The target was a WXG100 family type VII secretion target from Microbacterium: MLQTSFSPLSYATTRLAAVRSECDAISLDLLATASSVQWESEAAGHFQAQVWNRISEISAVGELAAQVMYSVMAQTEEGSS

The starting design was a 68-residue minibinder: MSEEKKRQESLIDKTKDELESSGSDSDAGKRIKKLLKRFEESKDTYSDETIKLIIKVLEISLEALKAQ

Predicted starting complex, target first:
Amino acid sequence: MLQTSFSPLSYATTRLAAVRSECDAISLDLLATASSVQWESEAAGHFQAQVWNRISEISAVGELAAQVMYSVMAQTEEGSS
Amino acid sequence: MSEEKKRQESLIDKTKDELESSGSDSDAGKRIKKLLKRFEESKDTYSDETIKLIIKVLEISLEALKAQ
């Protein structure tokens, strides 16, 4: 049987890419939600601020996932060669 | 404190232990250490939903550290 070239580190980078995609999707959904609120009121202002804070938090997590993913990818190439 | 919160704290502790024992000198280990530091500095300000995503990253990172 032909053995594939998958490694535990390659599996980890695939999973980290999935987490980054999840964070990006949530951020885009929140952005669309914030953009759909067109009313000018105190309640709309508080909602918008809360949504923007959530976008910032999730974007930071997506960035961290990407940083670890790239680091693992670089280590896999260096360790193999 | 919830069962999920206890699991999260246990994972953080295990990741710190693995970094100290085998991974902190590698490039991936250094980045994971920065991840933990940023998380610990900000975890009281993150929402529960965001913390769950951070925990997914930590679980995967711990598995990567063990695999190298």

The site lay on the target's helices. Nonpolar residues such as L9, L16, V19, I26, I58, V61, L64, V68 and V72 were interspersed with charged R15, E22, R54 and E57 and polar Q67, S71 and Q75. All structures and effects on binding were computed, and none was tested experimentally.

Each variant was made by replacing binder residues in the reference, the best design so far, and was then compared with it. The first reference was the starting design, which could not be placed confidently on the target.

## Variant 1: position 27

The first replacement was D to E at position 27 in helix 2, where the aspartate had no assignable contacts. Predicted binding remained comparable, and the reference was kept. Lengthening the acidic side chain by one carbon left the binder's placement uncertain.

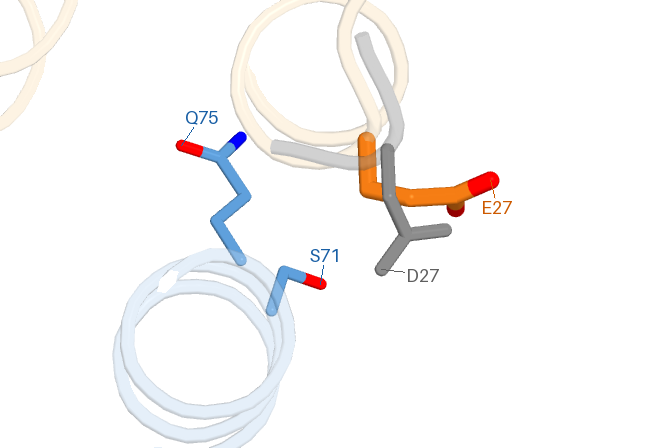
D to E at position 27 is shown with target S71 and Q75, with the old side chain gray, the new one orange and target residues blue. Here and below, any dashes link polar atoms that lie close in one sampled model; only those that persist from model to model count as bonds in the text.

## Variant 2: position 28

Next came A to L at position 28 in helix 2, also without assignable contacts. In predicted binding this variant far outperformed the reference, and it took over that role. The binder now had a defined placement, with L28 against target V72 and Q75 and a backbone hydrogen bond to target S71. Leucine probably covered nonpolar surface that alanine was too short to reach.

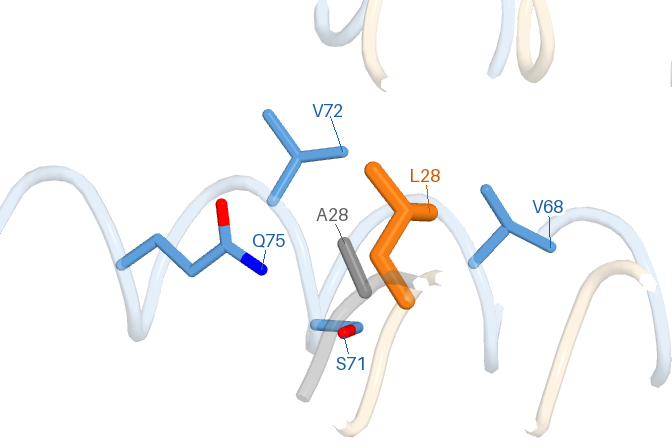
A to L at position 28 is shown with target V68, S71, V72 and Q75.

## Variant 3: positions 27, 31 and 61

This variant combined D to N at position 27, R to H at position 31 and S to A at position 61. In helix 2, D27 had hydrogen-bonded to target S71 and R31 to target Q67; in helix 3, S61 had grazed target V68. Modeled binding got worse, and the variant was dropped.

Both hydrogen bonds disappeared, although H31 still lay against target Q67. Binder L35 also lost target V68, and binder A67 lost target L9. These losses plausibly added up, but no single replacement could be blamed.

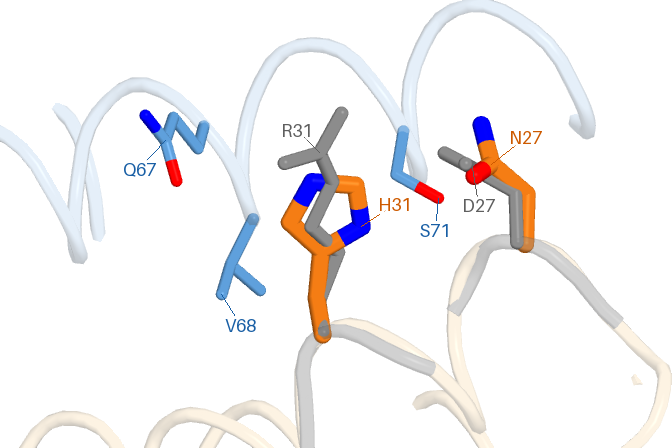
R to H at position 31 and D to N at position 27 are shown with target Q67, V68 and S71.

## Variant 4: positions 49 and 54

Helix 3 received E to Q at position 49 and I to H at position 54. E49 had made no stable target contact, while I54 had rested on target V61. On this prediction, the pair made binding stronger, and both were carried forward.

Q49 now reached target I26, and H54 kept the contact with target V61. Removing a negative charge may have eased the approach to nonpolar I26, though neither replacement was tried alone.

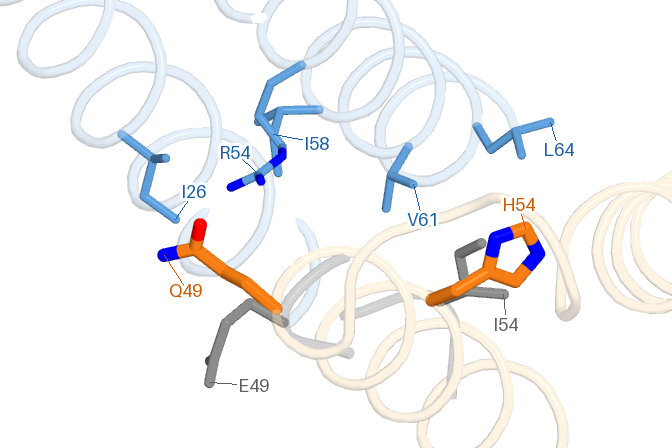
E to Q at position 49 and I to H at position 54 are shown with target I26, R54, I58, V61 and L64.

## Variant 5: positions 31, 47 and 61

The replacements were R to D at position 31, S to W at position 47 and S to F at position 61. R31 had touched target Q67, loop residue S47 had touched target R54, and S61 had skimmed target V68. Per the model, binding moved sharply downward, so the reference stood.

The binder could no longer be placed reliably. Large rings in place of small serines may have crowded the interface, and the charge reversal could also have contributed.

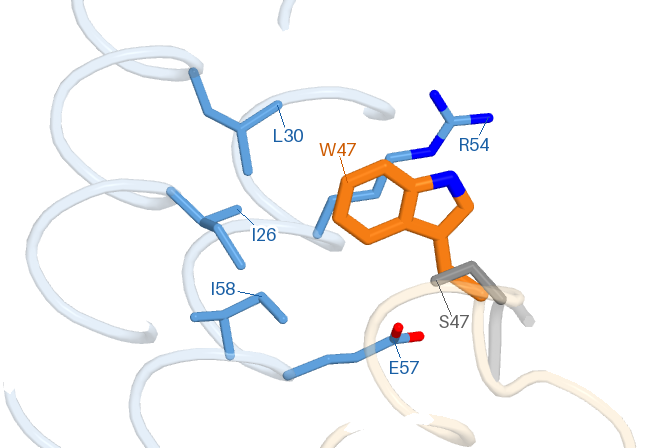
S to W at position 47 is shown with target I26, L30, R54, E57 and I58.

## Variant 6: positions 28 and 67

Here L to I at position 28 accompanied A to V at position 67 in helix 3. L28 had engaged target S71 and V72, and A67 target P8 and L9. Computed binding remained comparable, and neither replacement was kept.

I28 touched target S71, V72 and Q75 without the backbone hydrogen bond, while V67 kept alanine's partners. Binder R31 gained target V68, but binder Q68 lost its hydrogen bond to target Q75. Gains and losses may have cancelled.

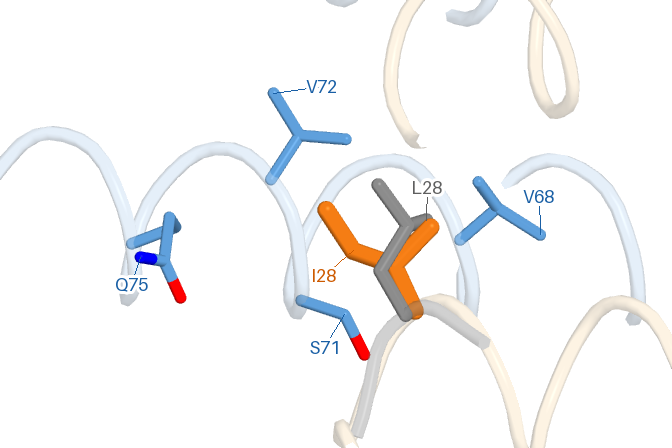
L to I at position 28 is shown with target V68, S71, V72 and Q75.

## Variant 7: position 68

At the binder's C-terminus, Q to M at position 68 replaced a residue that had hydrogen-bonded to target Q75. The variant's predicted binding paralleled that of the reference, which stayed. M68 lay against target L9 and Q75, apparently trading the hydrogen bond for nonpolar contact of similar worth.

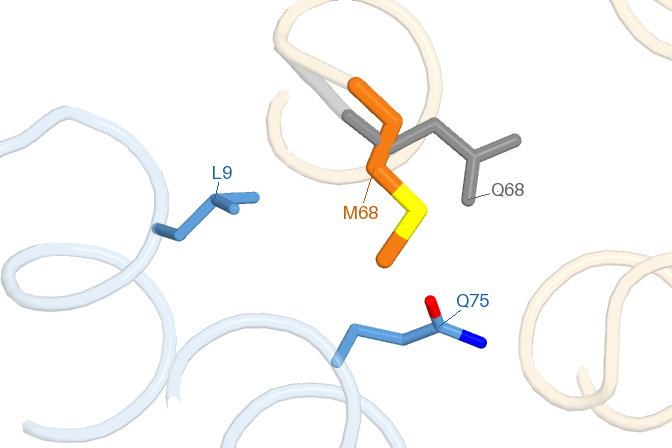
Q to M at position 68 is shown with target L9 and Q75.

## Variant 8: position 68

Q to L at position 68 removed the same hydrogen-bond partner of target Q75. Modeled binding stayed about where it was, and the reference did not change. Like methionine, leucine met target L9 and Q75, suggesting that this terminal position tolerated either kind of contact.

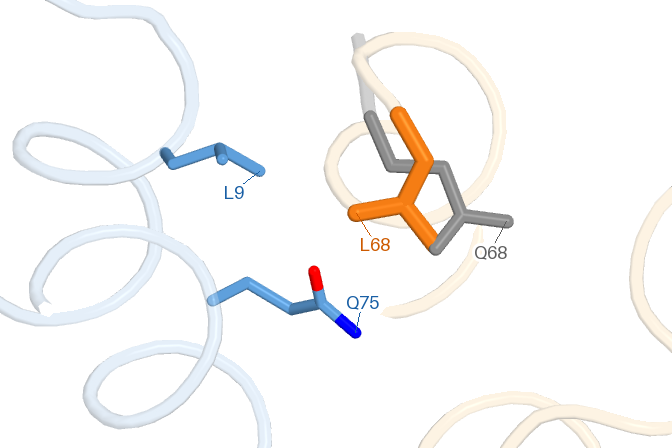
Q to L at position 68 is shown with target L9 and Q75.

## Variant 9: positions 38, 54 and 56

This variant joined R to A at position 38 in helix 2 with H to Y at position 54 and K to F at position 56 in helix 3. The old residues had touched target L64, V61 and V19, respectively. On this prediction, the set made binding much weaker, and it was discarded.

A38 had no lasting target contact, Y54 shifted to target L64, and F56 only brushed target V19. Binder L53 lost target E22, and binder E63 lost its salt bridge to target R15. The new rings may have displaced helix 3, while alanine probably lacked arginine's reach.

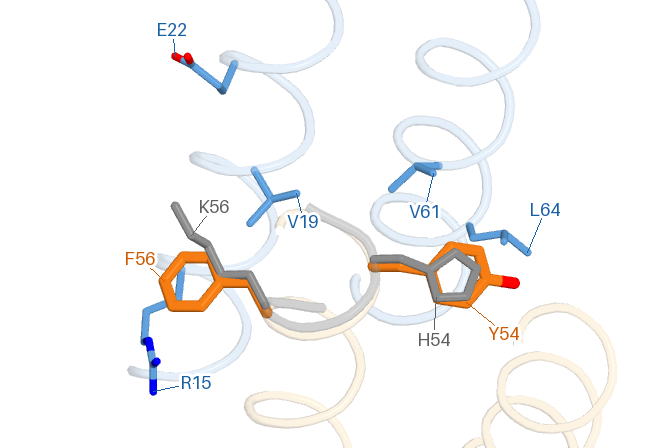
H to Y at position 54 and K to F at position 56 are shown with target R15, V19, E22, V61 and L64.

## Variant 10: position 46

In the loop before helix 3, Y to L at position 46 replaced a residue resting on target E57. Predicted binding remained comparable, and tyrosine was retained. L46 kept that contact and binder L53 gained target C23, so the aromatic ring seemed dispensable in this reference.

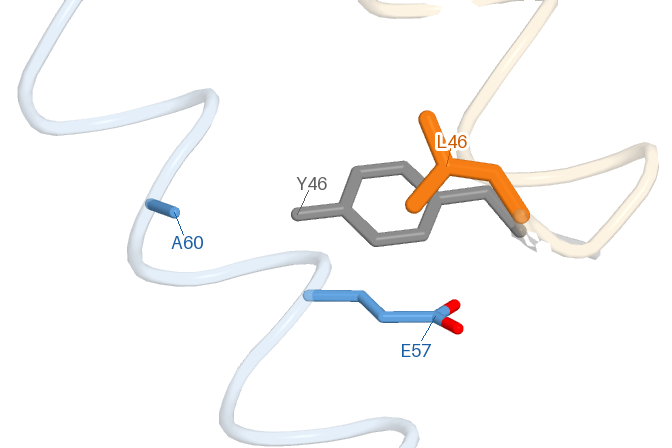
Y to L at position 46 is shown with target E57 and A60.

## Variant 11: position 62

L to I at position 62 altered a helix 3 residue with no persistent target contact. The variant matched the reference in modeled binding and was not adopted. I62 did not engage the target either, and so similar a side chain probably disturbed little.

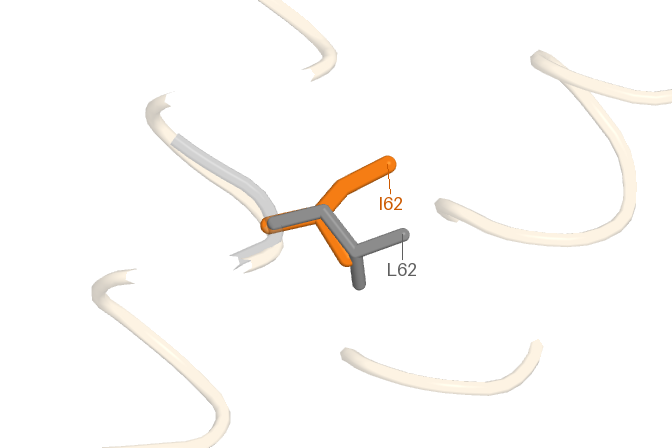
L to I at position 62 is shown, with no target residue near enough to draw.

## Variant 12: positions 28 and 56

L to Y at position 28 was paired with K to Y at position 56. L28 had touched target V72 and made a backbone hydrogen bond to target S71, while K56 had lain against target V19. Computed binding got far worse, and the reference was kept.

No reliable placement remained from which to read contacts. Tyrosine may have been too bulky at either position, or at both.

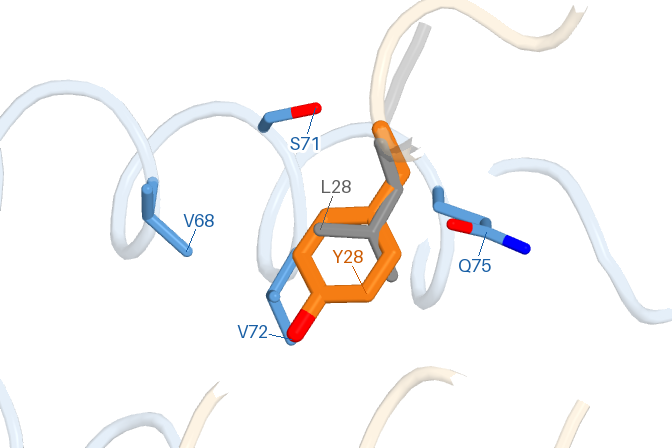
L to Y at position 28 is shown with target V68, S71, V72 and Q75.

## Variant 13: positions 46 and 53

The replacements were Y to N at position 46 and L to Q at position 53 in helix 3. Y46 had touched target E57, and L53 target E22. On this prediction, they made binding weaker, and neither was kept.

N46 stayed on target E57, while Q53 hydrogen-bonded to target E22 and also touched target C23, I26 and I58. Binder F39 gained target L64, but binder L28 lost its hydrogen bond to target S71. That loss, or the cost of burying a polar amide among nonpolar residues, may have outweighed the added contacts.

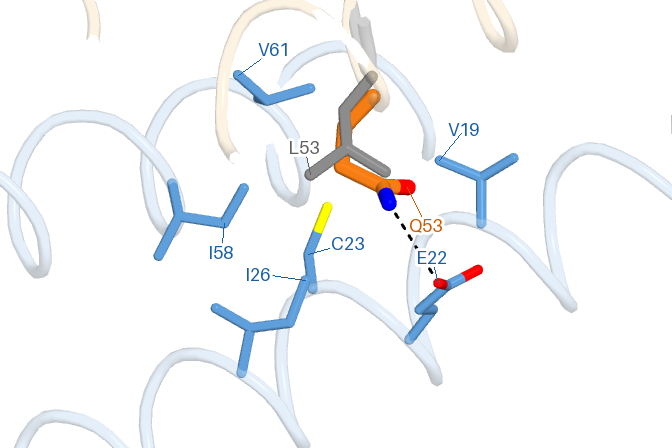
L to Q at position 53 is shown with target V19, E22, C23, I26, I58 and V61.

## Variant 14: positions 11 and 59

L to E at position 11 in helix 1 came with E to I at position 59 in helix 3. Neither old residue had consistently touched the target. Per the model, binding moved steeply downward, and the variant was dropped.

The new residues also stayed clear, yet binder L28 lost its hydrogen bond to target S71, and binder H54 and V57 lost target V61 and V19, respectively. The effect appeared indirect: a charge in place of leucine may have unsettled the binder's own fold.

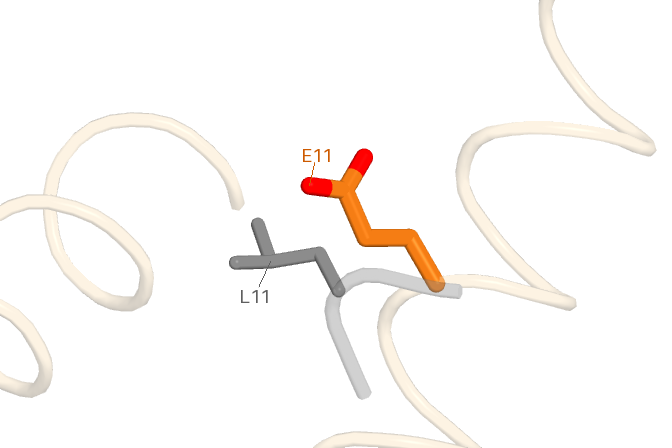
L to E at position 11 is shown, with no target residue near enough to draw.

## Variant 15: positions 31, 40 and 68

This variant combined R to I at position 31, E to D at position 40 and Q to M at position 68. R31 had touched target Q67, E40 in helix 2 had lacked a regular target partner, and Q68 had hydrogen-bonded to target Q75. Predicted binding improved, and the variant became the reference.

I31 lay against target Q67 and V68, M68 against target L9, V72 and Q75, and D40 stayed out of the interface. Binder S61 settled onto target V68, although binder L28 lost target V72 and binder H54 lost target V61. Methionine alone had made little difference, so nonpolar packing by I31 was a plausible contributor, though it was never isolated.

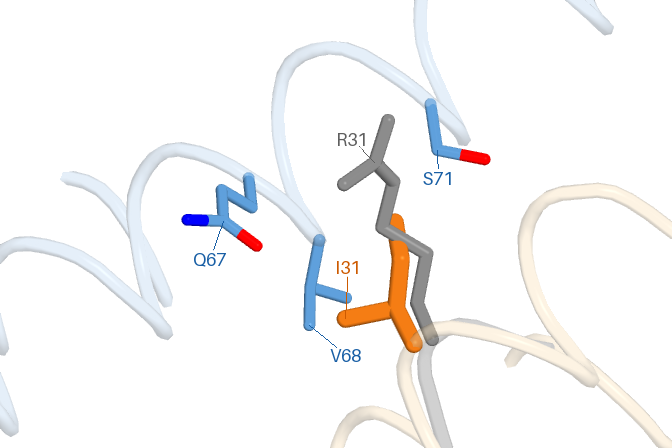
R to I at position 31 is shown with target Q67, V68 and S71.

## Variant 16: position 46

Y to L at position 46 was repeated on the new reference, where Y46 still rested on target E57. The variant underperformed the reference in predicted binding and was set aside.

L46 kept that contact, and binder K56 gained a salt bridge to target E22. However, binder R38 lost target L64, and binder S47 lost its backbone hydrogen bond to target E57. Since the same replacement had been neutral earlier, tyrosine may have supported a loop arrangement particular to this reference.

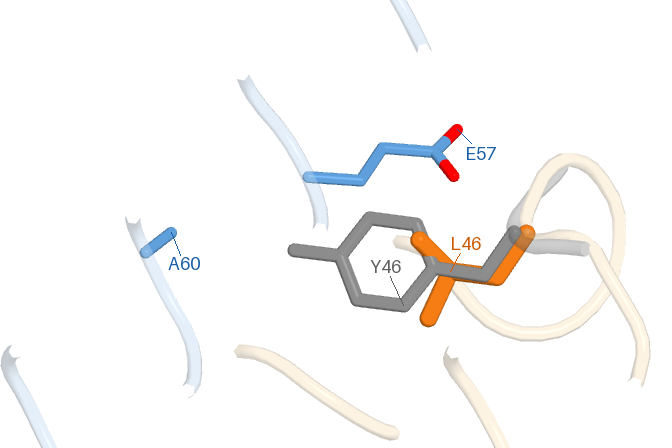
Y to L at position 46 is shown with target E57 and A60.

## The final design and what the target wanted

Variant 15 was the best overall, with predicted binding far better than the starting design's: MSEEKKRQESLIDKTKDELESSGSDSDLGKIIKKLLKRFDESKDTYSDQTIKLHIKVLEISLEALKAM

It carried A to L at position 28, R to I at position 31, E to D at position 40, E to Q at position 49, I to H at position 54 and Q to M at position 68.

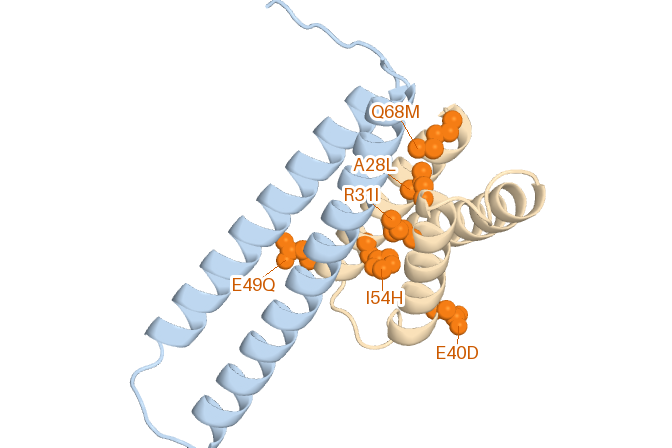
The final complex is shown with the target pale blue, the binder pale orange and side chains that differ from the start as orange spheres.

In the confidently modeled final interface, binder helices 2 and 3 did most of the work. The predictions favored medium-sized aliphatic side chains facing the region around target V68 and V72, most clearly leucine or isoleucine at binder position 28 and, less certainly, isoleucine at 31. Binder position 68 accepted glutamine, methionine or leucine. Further packing came from binder K34, L35 and R38 on target L64, binder K56 and V57 on target V19, and binder I60 on target A12, R15 and L16.

The favored design also had polar partners for the target's polar groups. Binder D27 hydrogen-bonded to target S71, binder K34 to target Q67, and binder S47 and T50 to target E57, while binder E63 formed a salt bridge with target R15. On the binder, tyrosine at 46, neutral glutamine at 49 and leucine at 53 were the safer predicted choices.

The predictions disfavored combinations that put large aromatic rings at binder positions 28, 47, 54, 56 or 61, shortened R38, made 53 polar or placed a charge at 11. Each of those replacements came with others, so each remained a caution and not an established cause.